# Reshaping a nanobody interface against 3-dehydroquinate dehydratase

Our target is 3-dehydroquinate dehydratase from a Hydrogenedentes bacterium.

Target sequence: MIHIGQIALDGSPRIAVPFRDGNDPASIARAVELGMHIAELRIDQFANRGADHVLDEIAKFKGIPVLATIRSAAEGGNWADNDEIRFDLYKRILPHVDAVDIELSSKAIVSDVVSAAHAHGKPVVLSFHDFAKTPPLDALNAIARDARDAGADIAKVAAMCHSQDDVRALTRFTLDNAEEGVVVVGMGPIGVATRVLFPALGSLFTFAAYGEGTAPGQLQLEQMAEIFAEIYPN

Starting nanobody, numbered sequentially along the chain: QVQLVESGGGLVQAGGSLRLSCAASGIEVKFFDWAWYRQDPGKQRALVARIDTRGSTKYDDSVKGRFTISRDNAKNTVHLQMNSLKPEDTAVYYCNAEVDGFIASYWGQGTQVTVSS

Modelled complex:
């Protein structure tokens, strides 16, 4: 059973919310009240990425499960510095966070990040993003297999959906890989249903927006929590 | 492969106009929020204009009424019409595509705008 901090990823639907730095503690507490289970800290998006500042921001989430992500520019993040500096930051934060995410494509450091996280007893999300399309099912299955071979506790796949056939491919992928730890997100307006349905299919957590505006294919945290109360009783 | 290519920059006299274009490949512009940022010499990138997927726009106060962001879904391009240009508008201008808020972001390589006195 995978845990992120005190939360067991046990088939109960879990909502992760991404955050930048500069958070007001009262706003964080409100996100918990609205139904957030996991805070994803997008450290690549912090205005100040110095290790001491990052640790101060992490401390604001005491008692809340934290997934820390330093997203590579190659997969839509804001980290363009060299990977040695990125790995050093992962090492500094690992004692203070509950899980980490790194891209399977980050070949220079993925093994080192997996090893460091496991040495701290922390699970690793190995992630893949396709912002243009949904790859075919056999390619998605190969990505999940490569993530497991690289030491992933969770394989995360996020893909842009252009039709219901893409949603069906992600559905099959989720079912085929549910027993081995996956998070699966269909992006764009057509993919909205994946964010609320896929926990029932074995996706270990999903993502909601909190705060400003809704992009197509996103749900605000409160909206998602209301839907979950209706479709996942208890 | 996602690629954003800016064009339309250059040298212009104060009071003049330029139209910047951002051509997208590998993604469809209708599925993304779009923005133009500018980077003054020696400083961080600053938001100039934003358009979301619903067509709602937002502008920095220094450019309101002079600049207009728009997109053309058929040509898969995003534009910044810049009128009444001032020397303080001199910067490198970048187009930016975002999906799921700040979860994913793509940037062009930038185009220089120089406004002479």
């Amino acid at each position: 059973m995978i845990h992120i901090g005190q939360i067991a990823l046990d088939g109960s639907p879990r909502i992760a919310v991404p955050f930048r730095d500069g958070n007001d503690p009262a706003s964080i507490a409100r996100a918990v009240e609205l139904g957030m289970h996991i805070a994803e800290l997008r450290i690549d998006q912090f205005a100040n990425r110095g290790a001491d500042h990052v640790l101060d921001e992490i401390a604001k989430f005491k008692g809340i499960p934290v997934l820390a992500t330093i997203r590579s520019a190659a997969e839509g993040g804001n980290w363009a510095d060299n990977d040695e500096i990125r790995f050093d930051l992962y090492k500094r934060i690992l004692p203070h966070v509950d899980a980490v995410d790194i891209e399977l494509s980050s070949k220079a450091i993925v093994s080192d990040v997996v090893s460091a996280a496991h040495a701290h007893g922390k699970p690793v999300v190995l992630s893949f993003h396709d912002f243009a399309k949904t790859p075919p099912l056999d390619a998605l299955n190969a990505i999940a297999r490569d993530a497991r071979d690289a030491g992933a506790d969770i394989a995360k796949v996020a893909a842009m959906c252009h039709s219901q056939d893409d949603v069906r491919a992600l559905t099959r992928f989720t079912l085929d890989n549910a027993e081995e730890g996956v998070v699966v997100v269909g992006m764009g307006p057509i993919g909205v249903a994946t964010r609320v349905l896929f926990p029932a299919l074995g996706s270990l957590f999903t993502f909601a927006a909190y705060g400003e505006g809704t992009a197509p294919g996103q749900l605000q945290l409160e909206q998602m929590a209301e839907i979950f109360a209706e479709i996942y009783p208890n | 492969q996602v690629q954003l290519v800016e064009s339309g920059g250059g040298l212009v006299q104060a009071g003049g106009s330029l139209r910047l274009s951002c051509a997208a490949s590998g993604i469809e512009v209708k599925f993304f929020d779009w923005a133009w940022y500018r980077q003054d010499p020696g400083k961080q990138r600053a938001l100039v204009a934003r358009i979301d997927t619903r067509g709602s726009t937002k502008y920095d106060d220094s450019v309101k009424g002079r600049f207009t962001i728009s997109r053309d879904n058929a040509k898969n391009t995003v534009h910044l019409q810049m009128n009444s240009l001032k020397p303080e508008d001199t910067a490198v201008y970048y187009c930016n595509a975002e999906v799921d808020g700040f979860i994913a972001s793509y940037w062009g390589q930038g185009t220089q705008v120089t406004v002479s006195s």

Every structure and every effect of a mutation here is a computed prediction, not a measurement.

## The side chains of CDR1 and CDR3

We begin in the binder's CDR1 with F31S and F32I. F31 rests against target M160, H162 and P189, and F32 against target F131 and M160. The pair is predicted to bind worse, so we keep the starting design. The variant cannot be placed reliably, but losing both rings plausibly leaves this largely nonpolar surface poorly covered.

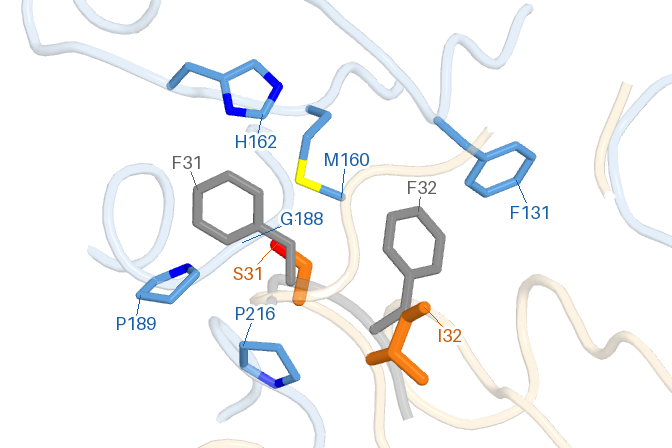
F31S and F32I near target F131, M160, H162 and P189, with old side chains gray, new ones orange and target residues blue. Throughout, dashed lines are the polar contacts of just the one model drawn; only those that persist from model to model count as bonds in the text.

Next come G26S in CDR1 and F102R in CDR3. G26 only grazes target A132, while F102 nestles among target P18, F19, R20, R42 and Q45, its backbone hydrogen-bonding to R42. The predicted effect is strongly negative. With no trustworthy geometry, we can only suspect that arginine is unwelcome beside two target arginines.

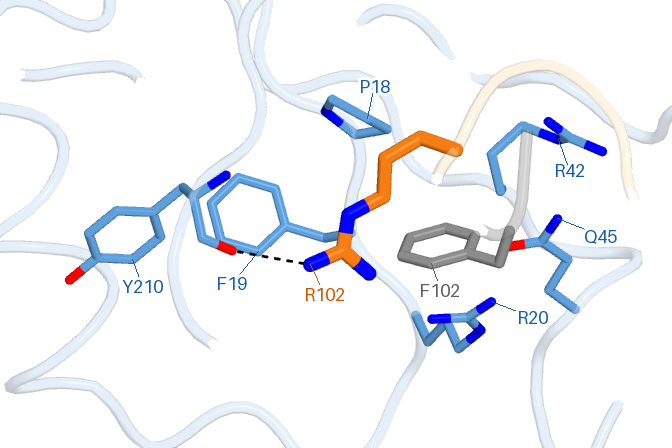
F102R among target P18, F19, R20, R42 and Q45.

What about F102G alone, in that same pocket? It is predicted to diminish binding. Its placement is also uncertain, but glycine has no side chain to offer, which suggests that the ring's packing matters.

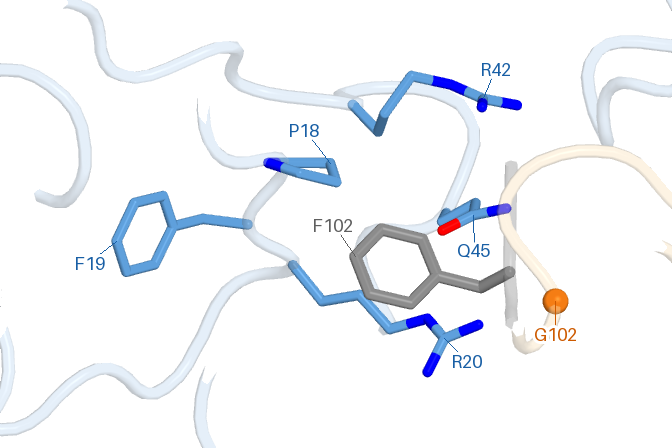
F102G with target P18, F19, R20, R42 and Q45.

Staying in CDR3, we take D100N with A104P. D100 forms a salt bridge with target R195 and a backbone hydrogen bond to target Q218; A104 leans on target F131. This variant is predicted to bind far worse, and its contacts are unresolved. Asparagine removes a charge and proline constrains the backbone, so either could be responsible.

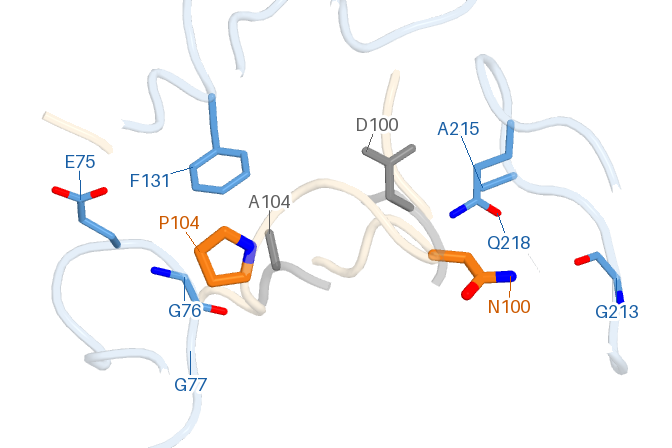
D100N and A104P, laid onto the earlier design's pose, near target G76, F131 and Q218.

Now consider F31L, D33G and G101L. F31 covers the target's M160, H162 and P189; D33 brushes its A215 and P216, and G101 its A215 and Q218. The combination underperforms in silico, leaving the starting design in place. No dependable complex emerges. A lost ring or altered loop flexibility might explain the result, but we cannot separate them.

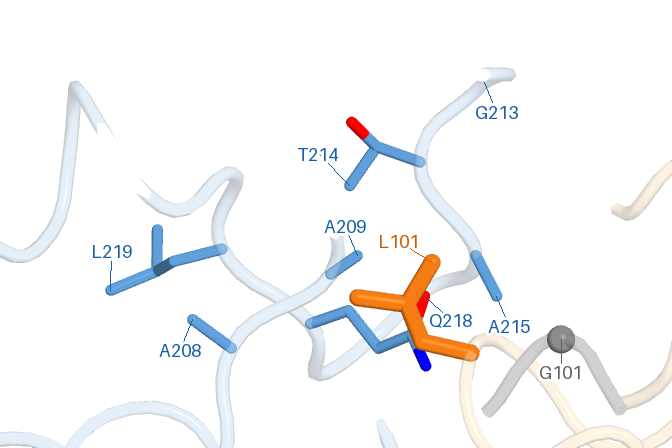
G101L, laid onto the earlier design's pose, near target A215, Q218 and L219.

## Around target F131 and along CDR1

Our next step is Y106F, in CDR3, where the tyrosine lies against target G76 and F131. It is predicted to bind far better and becomes the best design so far. Phenylalanine touches the same residues, so the contacts do not explain the gain. Perhaps the hydroxyl was costly to bury without a good partner.

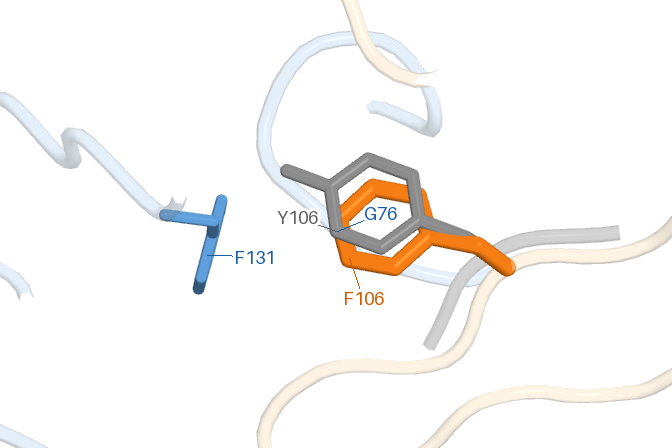
Y106F beside target G76 and F131.

Carrying F106 forward, we try F32W, at the ring that meets target F131 and M160. The mutation is predicted to be neutral, and we keep F32. Tryptophan holds both contacts, so the larger ring seems to fit without adding anything.

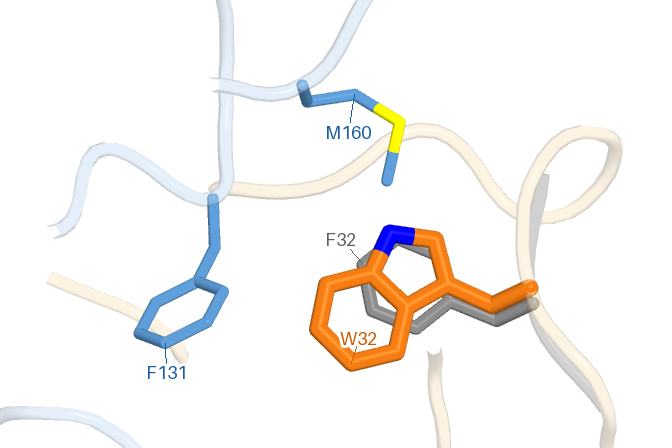
F32W against target F131 and M160.

W34I changes a CDR1 residue with no consistent target contact. Predicted binding is about the same, and W34 stays. Isoleucine makes no lasting contact either, and although binder F32 loses touch with target F131, that appears to cost little.

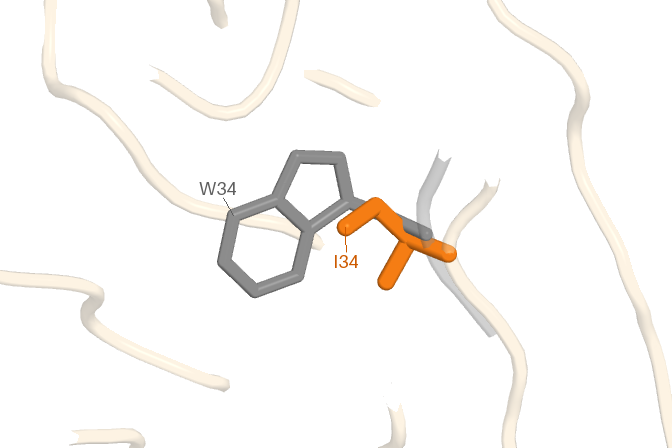
W34I, with no target residue near enough to draw.

With G26K, we return to the position that skims target A132. The predicted effect is negligible, so we keep glycine. Lysine also just skims A132, probably too peripheral to matter.

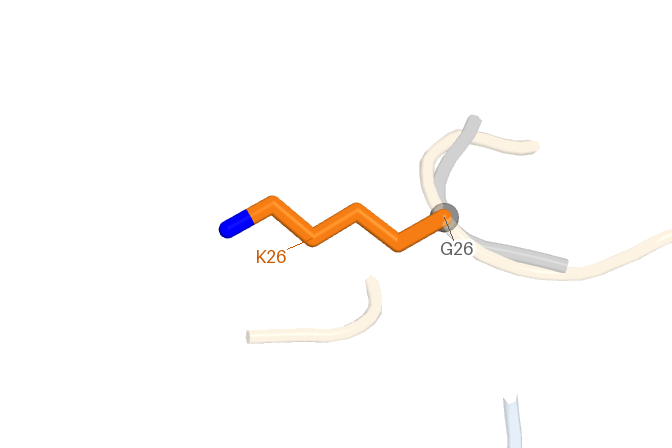
G26K, with no target residue within drawing range.

Then we pair E28I with A104T. In the best design so far, E28 lightly touches target H162, and A104 sits against target G76 and F131. Together they are predicted to be deleterious, and we drop them. The contacts are unchanged and offer no explanation, though a branched threonine may fit awkwardly here.

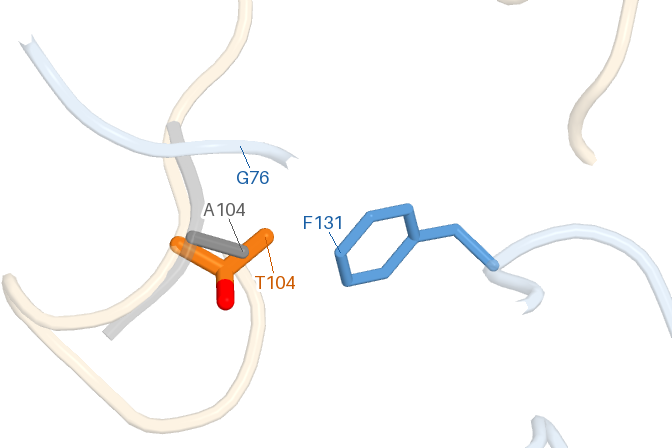
A104T beside target G76 and F131.

## The surface from target M160 to Q218

This step combines D33T, I103E and A104G. D33 grazes target A215 and P216; I103 touches target P18 and hydrogen-bonds through its backbone to target R42; A104 meets target G76 and F131. The trio outperforms the best design so far in silico, and we carry all three forward.

E103 now forms a salt bridge with target K156, while T33 and G104 make only glancing contacts. Binder D100 gains packing with target M187 and a hydrogen bond to the backbone of target G188. Binder G101 gains a backbone hydrogen bond to target Q218, as binder F102 loses one to target Q45. The added charge and flexibility may let CDR3 settle differently, but no single mutation can take the credit.

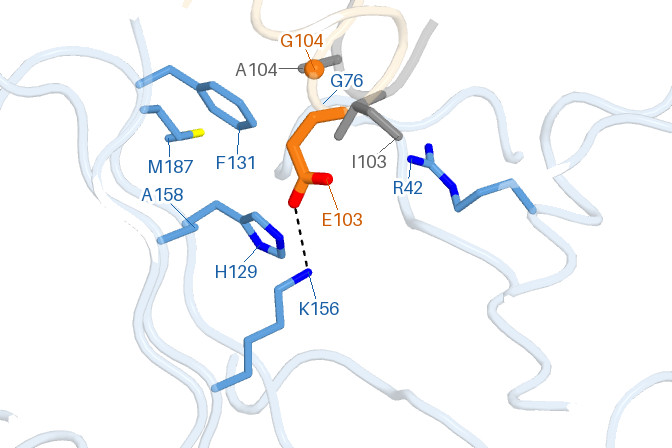
I103E and A104G among target R42, G76, F131, K156 and M187.

Now we revisit F32I on its own, replacing the ring against target F131 and M160. The predicted effect is negative, so F32 remains. Isoleucine makes no stable contact, and its neighbors shift: binder F31 trades target H162 for P189, while binder D52 and V99 lose target P216 and M160, respectively. Since tryptophan is tolerated, this position seems to need an aromatic ring's reach and flat face.

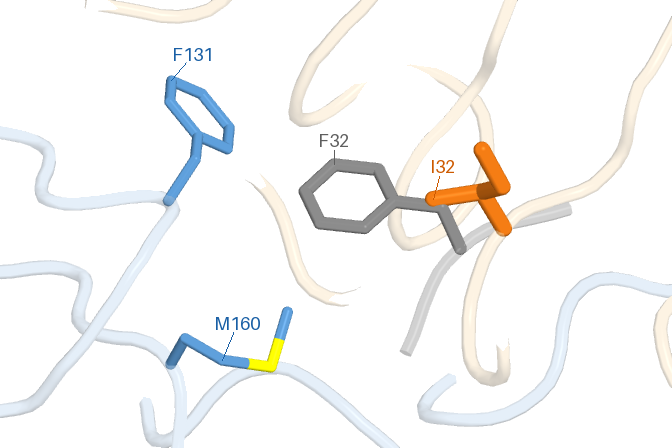
F32I near target F131 and M160.

Next are D100L and S105Q. D100 engages target M187, G188, R195 and Q218, and S105 shares a backbone-to-backbone hydrogen bond with target G76. This pair is predicted to bind worse and is set aside.

Q105 keeps the backbone bond, but L100 merely lies against target A215 and Q218. Binder E103 switches its salt bridge from target K156 to R195, while binder V99 loses target M160 and binder G101 its bond to Q218. The loss of aspartate's polar network is the likelier cause.

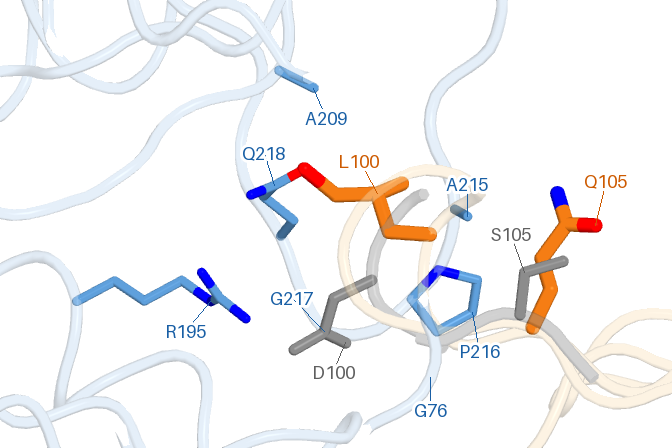
D100L and S105Q with target G76, R195, A215 and Q218.

## CDR2 and the target's prolines

Here D100L, at that same polar site, comes with T53I and R54D in CDR2. T53 contacts target P189, and R54 target P216. The set is predicted to diminish binding, and we leave it behind.

Both CDR2 positions keep their partners, while L100 touches target G217 and Q218 without the polar bonds. Binder E103 reaches target M187 and bridges to R195, apparently without making up the loss. Binder F32 and V99 lose target F131 and M160, respectively, and the bond from binder G101 to Q218 goes too.

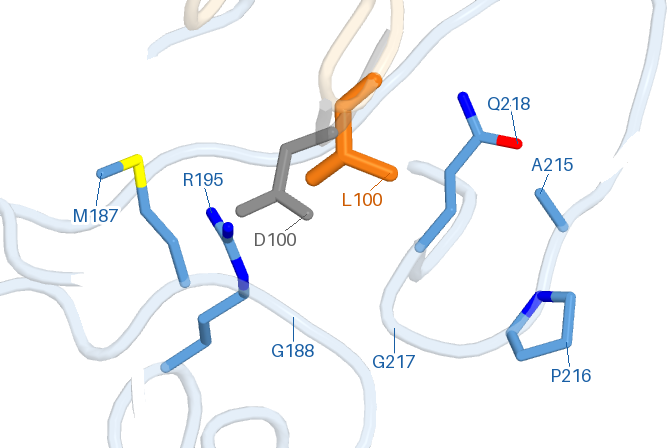
D100L near target M187, G188, R195, G217 and Q218.

Suppose we combine T53I, R54D and S105Q, whose original residues meet target P189, P216 and G76, respectively. The result is predicted to be neutral and is not kept. I53 spans both prolines, binder D54 and D52 let go of P216, and Q105 retains its backbone bond. Because these companions are tolerated together, D100L is the probable cause of the previous two losses.

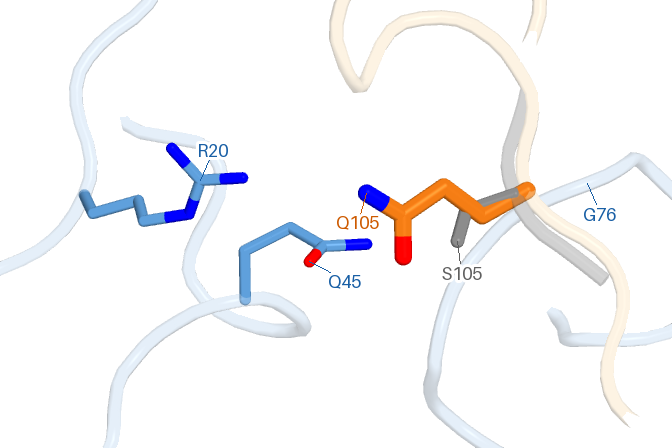
S105Q with target R20, Q45 and G76.

## The sites at target H162 and R42

We turn to F31W with F102W. F31 currently rests on target M160 and H162, and F102 occupies the pocket of target P18, F19, R20, R42 and Q45. The pair is predicted to boost binding, and we keep both.

W31 adds contact with target I190 and a hydrogen bond to H162. W102 keeps its pocket neighbors but not the backbone bond to R42, and binder G101 loses its bond to target Q218. Tryptophan's broader surface and ring NH plausibly help, though we cannot divide the gain between the two sites.

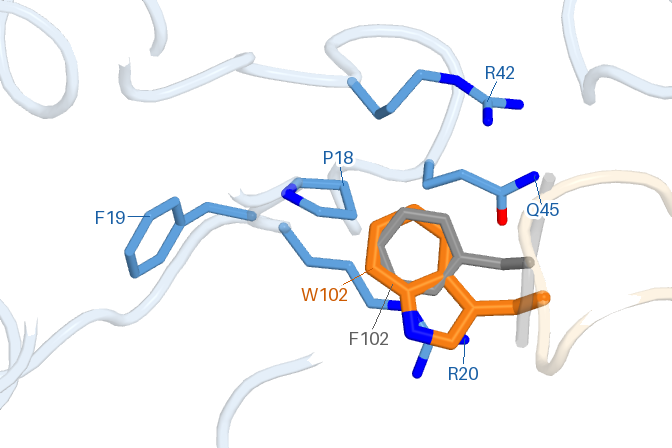
F102W among target P18, F19, R20, R42 and Q45.

## The whole interface

That gives us the best design overall, predicted to bind far better than the start, with a confidently modelled interface. It carries F31W, D33T, F102W, I103E, A104G and Y106F.

Final sequence: QVQLVESGGGLVQAGGSLRLSCAASGIEVKWFTWAWYRQDPGKQRALVARIDTRGSTKYDDSVKGRFTISRDNAKNTVHLQMNSLKPEDTAVYYCNAEVDGWEGSFWGQGTQVTVSS

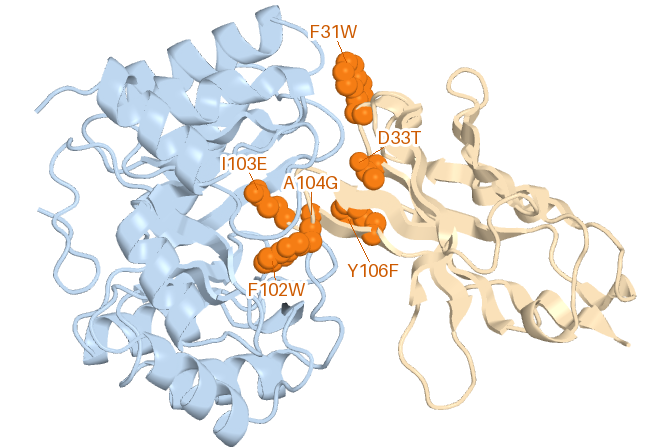
The final complex, with the target pale blue, the binder pale orange and side chains that differ from the start as orange spheres.

So what does this target want? The predictions favor aromatic binder residues at 31 and 32, over target M160, H162 and F131, and at 102, in the pocket by target P18 and R42. At binder position 106, against target G76 and F131, they strongly prefer phenylalanine to tyrosine.

They also favor acidic residues in CDR3: D100 facing target R195 and G188, and E103, which pairs with target K156 at first and R195 in the final model. A small residue at binder position 104 looks helpful, although the evidence for 31, 103 and 104 comes only from combined mutations. Binder position 105 bonds through its backbone and appears more forgiving.

The predictions argue against trading the binder's rings at 31, 32 or 102 for nonaromatic side chains, and more tentatively against removing the charge at 100 or placing proline or threonine at 104.